User: One phenylalanine of my target, the ribosome association toxin RatA from Vibrio cholerae O1, is surrounded by side chains from two helices of a 64-residue minibinder.
The target sequence: MKQVSRSALVSFSAEQMFHLVNDVARYPEFLPGCSGSCVLEQSEAHMVASVDVSKAGISKTFTTSNQLTPGVSIAMSLVDGPFKTLRGGWFFTPLDEAACKVELRLEFEFSSKMIELAFGKIFNELTSNMVNAFTRRAKQVYGE
The starting binder: LSEEFKELLKYLYKNMTVADAENMAWMAMFMQMFVPDKDSETYKELEAIFDLGMEILREAAENN

Backbone model:
């Protein structure tokens, strides 16, 4: 079981950042290689969503089941994807009315030792890259 | 690419199963979504890993 985490302080509210991360339907607008997305099920407390990734004529789908605490957290479990197990969560902690801490924690197992050898060092950067992607998107969407 | 990374690719090529190669290519595609700078070392490493996975899959299909 491997664990990685990253946090950032942003000048956007916890509610704004929660909404941004939970808006899976807009992921193709700003994630390179993301060719599509779909919200398969949604309620105030739960979402099942998929993200399509395309490269060199190949398309693959990554699907999560998410437990939602609006404005506070998104707990993710992998339904279908390239991991043996993947769990994680986004956490949004208010600093004040217009600022928050955004944290991503991932807990996972690779499907095999060969996969672990291929990605082990690179995977340490994944949470940082994911947090940065949404921080950049927040500036684009909410302005500044 | 480093010599260490190139040696890793050779090891993976010799030892990886077809099922692992498919998952490797899939994971490389996923991780590249979050790396916007295509000139970065990380992006180039992911590209090489993807290409290796596809080569293994192509060879398996040709041998069947």
């Amino acid at each position: 079981m491997k664990q990685v985490s990253r946090s950032a302080l942003v000048s956007f509210s916890a509610e704004q950042m929660f909404h941004l991360v939970n808006d899976v339907a807009r992921y193709p607008e700003f994630l390179p290689g993301c060719s599509g997305s779909c919200v398969l099920e949604q309620s105030e407390a739960h979402m099942v969503a998929s993200v399509d990734v395309s490269k060199a004529g190949i398309s693959k789908t990554f699907t999560t089941s998410n437990q939602l605490t609006p404005g506070v957290s998104i707990a993710m479990s992998l339904v279908d994807g390239p991991f043996k197990t993947l769990r994680g969560g986004w956490f949004f902690t208010p600093l004040d009315e217009a600022a928050c801490k955004v944290e991503l924690r991932l807990e996972f197992e690779f499907s095999s030792k060969m996969i672990e050898l291929a990605f082990g060092k690179i995977f340490n950067e994944l949470t940082s890259n994911m947090v940065n992607a949404f921080t950049r998107r927040a500036k684009q969407v909410y302005g500044e | 690419l480093s010599e260490e990374f190139k040696e890793l690719l050779k090891y993976l090529y010799k030892n990886m199963t077809v099922a692992d190669a498919e998952n490797m290519a899939w994971m490389a595609m996923f991780m590249q979504m979050f790396v916007p700078d295509k000139d970065s070392e990380t992006y180039k490493e992911l590209e090489a890993i993807f290409d290796l996975g596809m080569e293994i899959l192509r060879e398996a299909a040709e041998n069947n």

Model: That is target Phe119, met by the binder's second and third helices. All structures and binding outcomes here come from computation rather than measurement. Each variant is compared with the parent sequence, the best binder up to that point.

User: Does the variant with p.Asp20Glu and p.Ile49Leu outperform the starting binder?

Model: No, they are predicted to perform alike, so the parent sequence stays. In helix 2, Glu20 keeps the hydrogen bond to target Ser112 and also reaches Met114. In helix 3, Leu49 touches target Ala118 as well as Phe119, while binder Met24 loses Ala118.

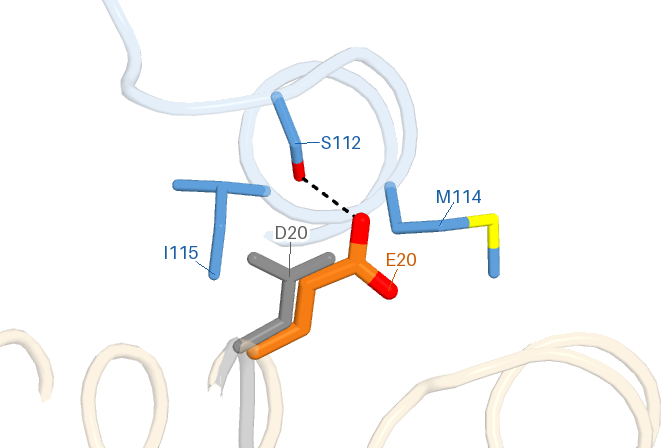
The p.Asp20Glu change, with the old side chain in gray, the new in orange, and target Ser112, Met114 and Ile115 in blue. Throughout, dashed lines are the polar contacts of just the one model drawn; the description keeps to bonds found in a majority of the models.

User: Suppose someone swaps in p.Trp26Phe and p.Thr42Arg. Is that an upgrade?

Model: No, the prediction is more of a wash. The smaller ring in helix 2 keeps target Lys60 but loses Gly81 and Pro82. In helix 3, Arg42 turns a hydrogen bond with target Glu125 into a salt bridge and meets Ile122. Gains and losses may cancel.

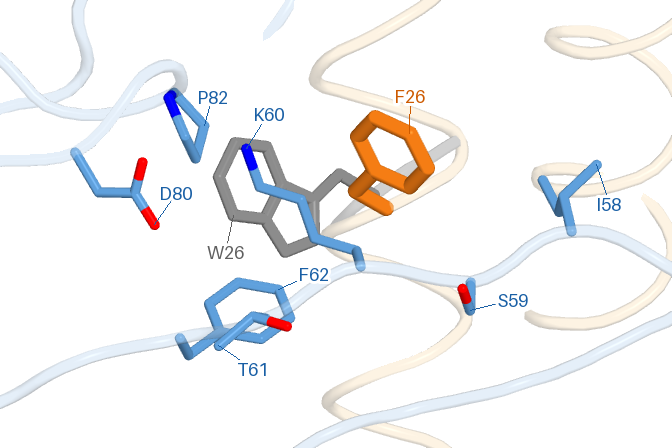
The p.Trp26Phe change beside target Lys60, Phe62 and Pro82.

User: Do p.Glu45Gln and p.Ile49Leu make this a weaker binder?

Model: Not weaker; predicted stronger, in fact, and both enter the parent sequence. In helix 3, Gln45 rests against target Ile122, which glutamate only grazes, and Leu49 again adds target Ala118. A neutral side chain may suit that hydrophobic surface, though neither change is tested alone.

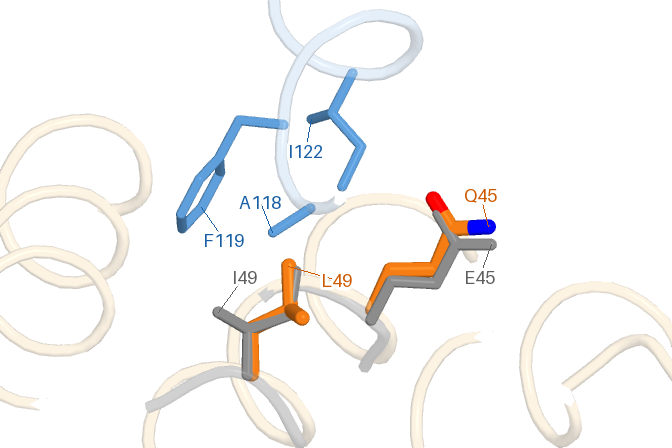
The p.Ile49Leu and p.Glu45Gln changes with target Ala118, Phe119 and Ile122.

User: What do you anticipate from p.Tyr11His, p.Met24Gln, p.Trp26Tyr and p.Thr42Ile?

Model: A decline in predicted binding. His11 in helix 1 loses target Leu117, Tyr26 retains only target Lys60, and Ile42 cannot hydrogen-bond to target Glu125. Gln24 still meets target Phe119, but with a polar group. Any of these could contribute.

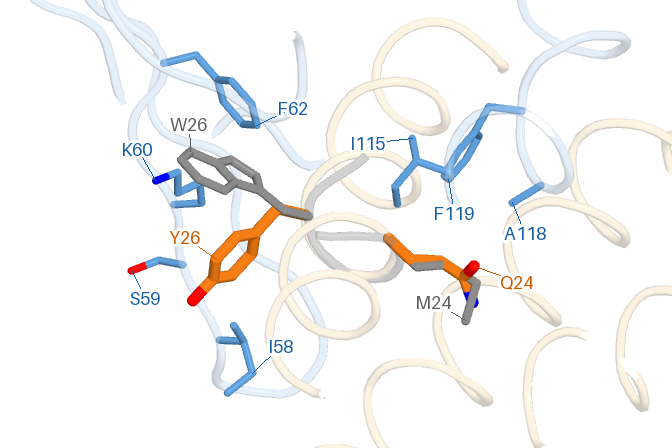
The p.Trp26Tyr and p.Met24Gln changes with target Lys60, Phe62 and Phe119.

User: Does the p.Trp26Asn and p.Glu47Asp variant outperform the parent sequence?

Model: No, it is predicted to underperform. Asp47 in helix 3 preserves the salt bridge to target Lys55, while Asn26 keeps target Lys60 and Phe62 but gives up Gly81 and Pro82. Losing the broad aromatic surface is a plausible cause.

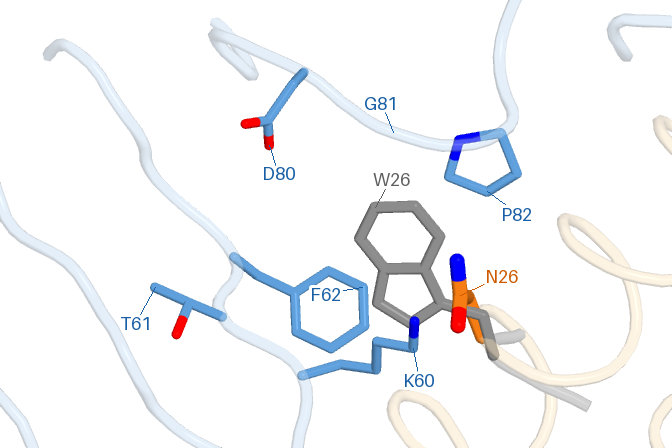
The p.Trp26Asn change near target Lys60, Phe62, Gly81 and Pro82.

User: Would p.Asp20Glu, p.Trp26Phe, p.Gln32Glu and p.Lys38Pro together be an upgrade?

Model: No, a slight predicted downgrade. Glu32 in helix 2 gains a salt bridge to target Lys55 and Glu20 holds target Ser112, but Phe26 loses target Phe62, Gly81 and Pro82. Binder loop position 38 has no lasting contact either way.

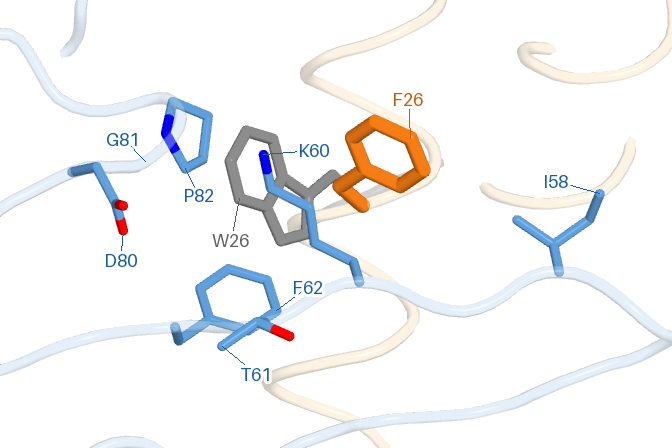
The p.Trp26Phe change with target Lys60, Phe62, Gly81 and Pro82.

User: I wonder whether p.Met29Phe, p.Met31Gln, p.Met33Thr and p.Phe34His weaken binding.

Model: Yes, the modelled binder is far weaker. All lie in helix 2. Phe29 loses target Val53, Ile58 and Lys60; Gln31 loses target Phe119, Ile122 and Phe123; Thr33 leaves target Cys34, Val51 and Val53. His34 keeps its neighbours but is more polar. Together they appear to strip away much of the hydrophobic interface.

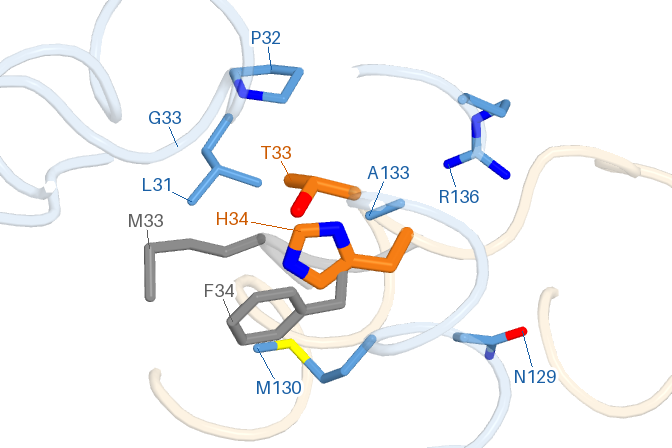
The p.Phe34His and p.Met33Thr changes with target Leu31, Pro32, Asn129 and Met130.

User: What outcome do you expect with p.Thr42Arg and p.Met54Arg?

Model: A slight predicted improvement, and both join the parent sequence. Arg42 replaces the hydrogen bond to target Glu125 with a salt bridge and lies along Ile122. Further down helix 3, Arg54 keeps target Ile58 and adds Ala56. Arginine offers a greasy stem as well as a charge, which may suit both spots.

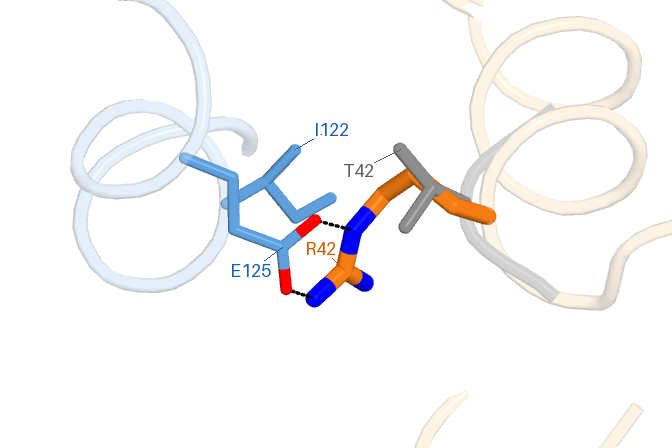
The p.Thr42Arg change beside target Ile122 and Glu125.

User: Does a variant with p.Asp20Glu, p.Trp26Phe, p.Glu47Gln and p.Glu55Gln outperform that?

Model: No, their computed binding is alike. Gln47 trades the salt bridge with target Lys55 for a hydrogen bond, Glu20 keeps target Ser112, and Phe26 touches target Ile58 besides Lys60. Binder position 55 in helix 3 stays unengaged.

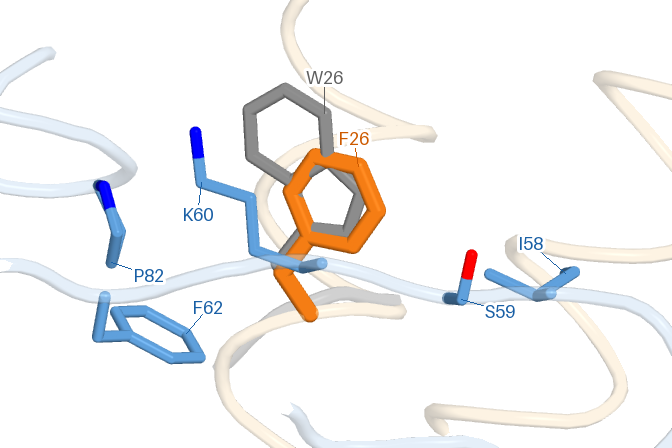
The p.Trp26Phe change near target Ile58, Lys60 and Phe62.

User: Suppose p.Pro36Gly and p.Phe50Arg go in. Is that an upgrade?

Model: No, a predicted downgrade. Phe50 in helix 3 covers target Lys55, Ala56 and Ile58; arginine loses that cover and puts a positive charge near Lys55, probably repelling it. Binder Glu47 loses its salt bridge there too, and loop residue Gly36 only brushes target Arg136, where proline sits snugly.

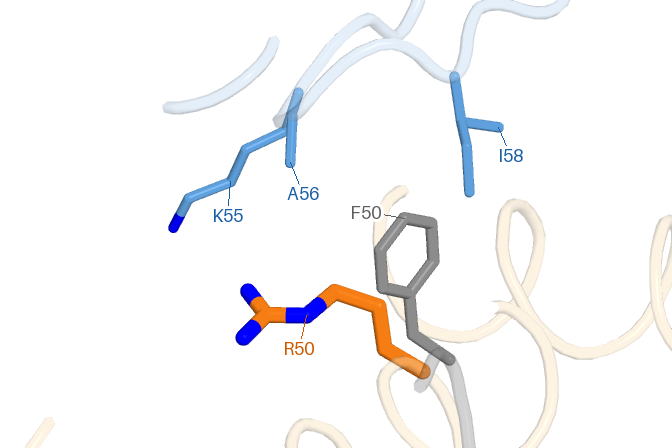
The p.Phe50Arg change with target Lys55, Ala56 and Ile58.

User: Can you tell me if p.Asp20Glu, p.Glu22Asp, p.Trp26Phe and p.Glu47Gln make a weaker binder?

Model: Not weaker; stronger by prediction, and this becomes the parent sequence. Asp22 in helix 2 forms a salt bridge to target Lys60 that Glu22 lacks. Where tryptophan meets only Lys60, Phe26 also reaches target Val53, Thr61, Phe62, Gly81 and Pro82. Glu20 and Gln47 hydrogen-bond to target Ser112 and Lys55, respectively. The similar variant with p.Glu55Gln instead of p.Glu22Asp only ties, suggesting that Asp22 matters in this combination, perhaps by helping the ring settle.

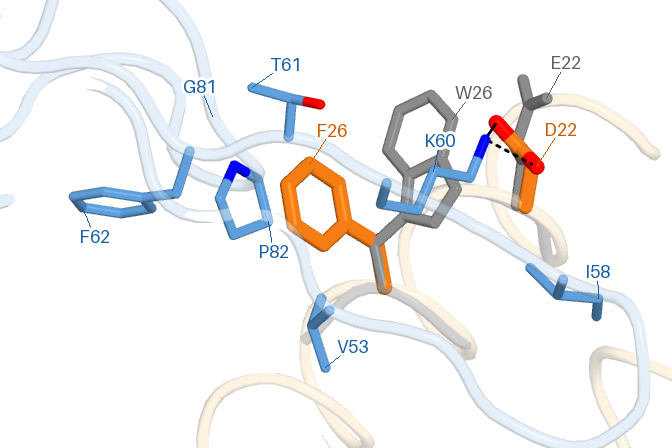
The p.Trp26Phe and p.Glu22Asp changes with target Val53, Lys60, Phe62 and Pro82.

User: What do you anticipate for p.Met24Ile and p.Ala28Ile?

Model: A large decline in predicted binding. Both helix 2 positions face target Phe119. Ile24 keeps it and adds target Ile115, but Ile28 loses it, and binder Leu8 and Tyr11 come away from the target. Branched side chains may fit poorly here and displace helix 1.

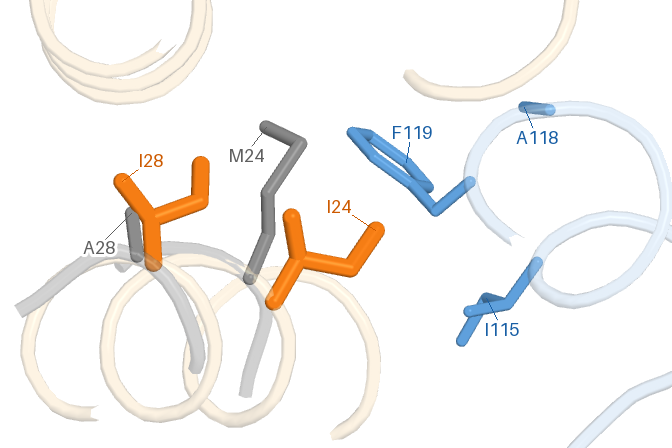
The p.Met24Ile and p.Ala28Ile changes with target Ile115, Ala118 and Phe119.

User: Does the p.Leu12Trp and p.Asn23Ile variant outperform the parent sequence?

Model: No, it is expected to underperform. Ile23 in helix 2 forfeits asparagine's hydrogen bonds to target Ser111 and the Pro82 backbone. Trp12 adds target Leu117, but its helix 1 neighbours Leu8 and Tyr11 lose that residue, possibly crowded out.

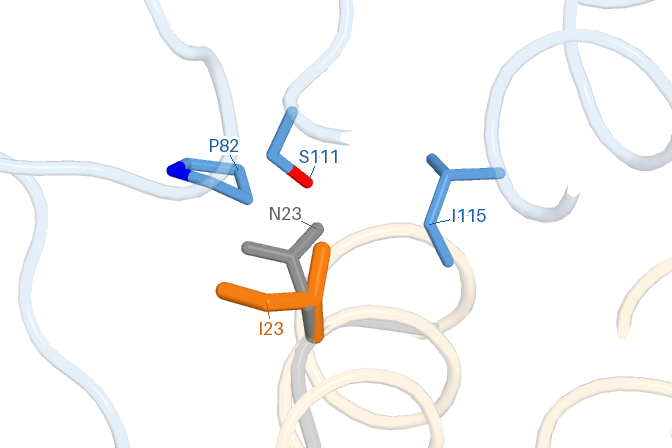
The p.Asn23Ile change beside target Pro82, Ser111 and Ile115.

User: Would swapping in p.Tyr11Gln and p.Phe26Tyr be an upgrade?

Model: No, it is modelled as a wash. Gln11 keeps target Leu117 but drops Met114. Tyr26 loses target Val53, stays against Lys60, Gly81 and Pro82, and hydrogen-bonds to the backbone of Thr61 and Phe62, which may compensate.

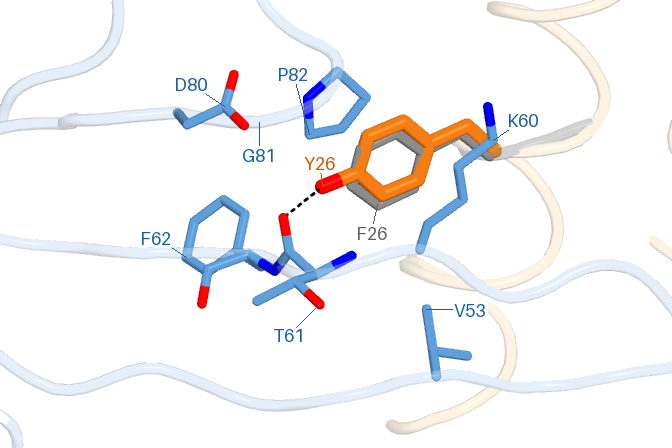
The p.Phe26Tyr change with target Lys60, Thr61, Phe62 and Pro82.

User: Do p.Gln32Trp and p.Gln47Arg weaken the binder?

Model: Yes, predicted binding is slightly weaker. Trp32 leans on target Lys55, which Gln32 hardly reaches, but Arg47 loses the hydrogen bond to it. A positive side chain seems a poor partner for that lysine.

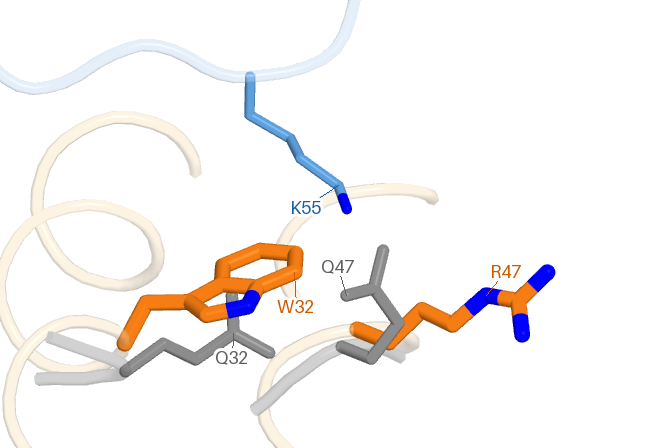
The p.Gln32Trp and p.Gln47Arg changes around target Lys55.

User: What outcome do you expect from p.Phe26Ser and p.Met27Glu?

Model: A steep predicted decline. Ser26 retains only target Lys60 and Pro82 from the ring's broad footprint. Its neighbour Glu27 loses target Phe110 and places a charge against Phe83 and Phe119. Both the lost ring and a charge among aromatics are likely costly.

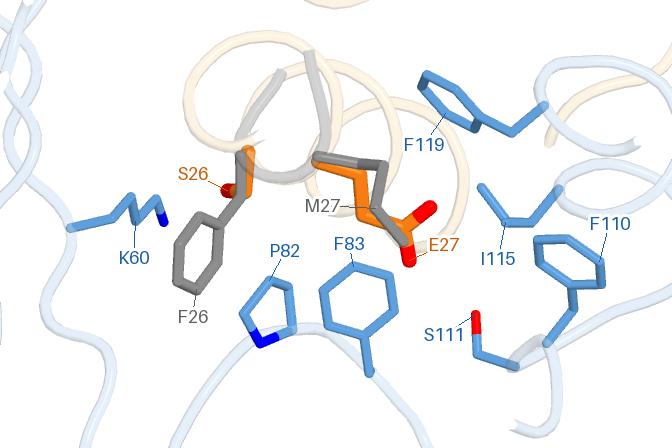
The p.Met27Glu and p.Phe26Ser changes with target Lys60, Phe83, Phe110 and Phe119.

User: Does the variant with p.Met16Ala, p.Ala28Ser, p.Arg42Thr and p.Arg54Glu outperform the parent sequence?

Model: No, they are predicted to perform alike. Loop residue Ala16 nearly loses target Met114, while small Ser28 still fits against target Phe119. Thr42 returns to a hydrogen bond with target Glu125, and Glu54 keeps target Ile58 but loses Ala56. The contacts do not explain why these losses cost so little.

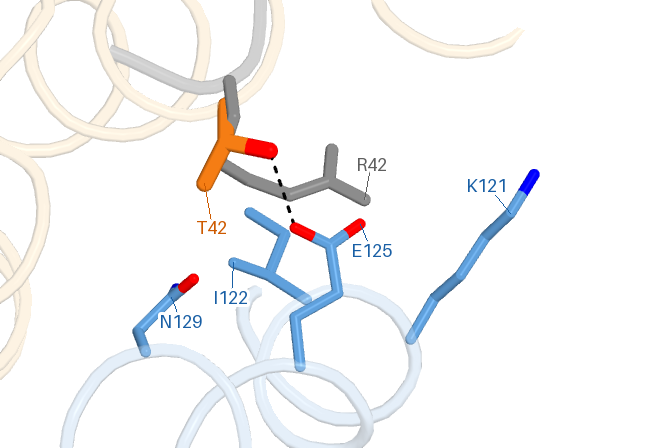
The p.Arg42Thr change near target Ile122 and Glu125.

User: Which design comes out best overall?

Model: The one carrying p.Asp20Glu, p.Glu22Asp, p.Trp26Phe, p.Thr42Arg, p.Glu45Gln, p.Glu47Gln, p.Ile49Leu and p.Met54Arg. It is predicted to bind far better than the start, with a confidently modelled interface.
Its sequence: LSEEFKELLKYLYKNMTVAEADNMAFMAMFMQMFVPDKDSERYKQLQALFDLGREILREAAENN

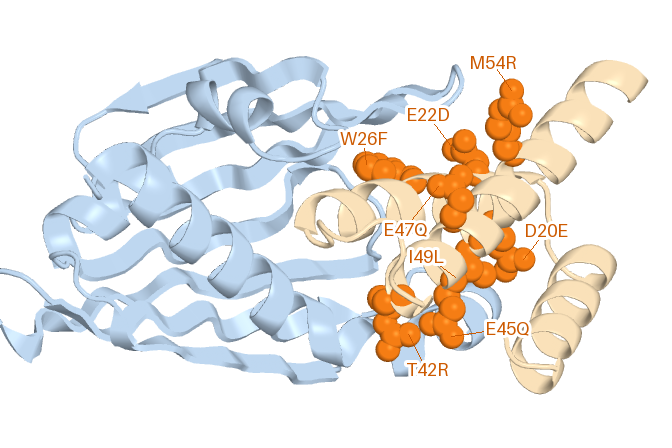
The whole final complex, with the target in pale blue, the binder in pale orange, and side chains that differ from the start as orange spheres.

User: So what does this target want from a binder?

Model: The predictions favor a hydrophobic face on helix 2. Binder Met27, Phe30 and Met31 meet the target's cluster of phenylalanines, Met29 and Met33 cover its strands around Val53, and binder Phe34 reaches target Leu31 and Met130. Around target Phe119, they favor flexible Met24, a small residue at 28 and Leu49. Position 26 does best with an aromatic ring, phenylalanine or tyrosine, alongside Asp22 paired with target Lys60.

At the edges, they favor hydrogen bonding from binder Asn23, neutral Gln45, Phe50 over target Ala56 and Ile58, and glutamine or glutamate at 47 for target Lys55. Arginines at binder 42 and 54 offer a small benefit at most.

The changes come in groups, so individual roles remain inferences. Still, the predictions argue against polar or charged residues in the hydrophobic face, small polar residues at 26, isoleucines at 24 and 28 together, and positive charge near target Lys55.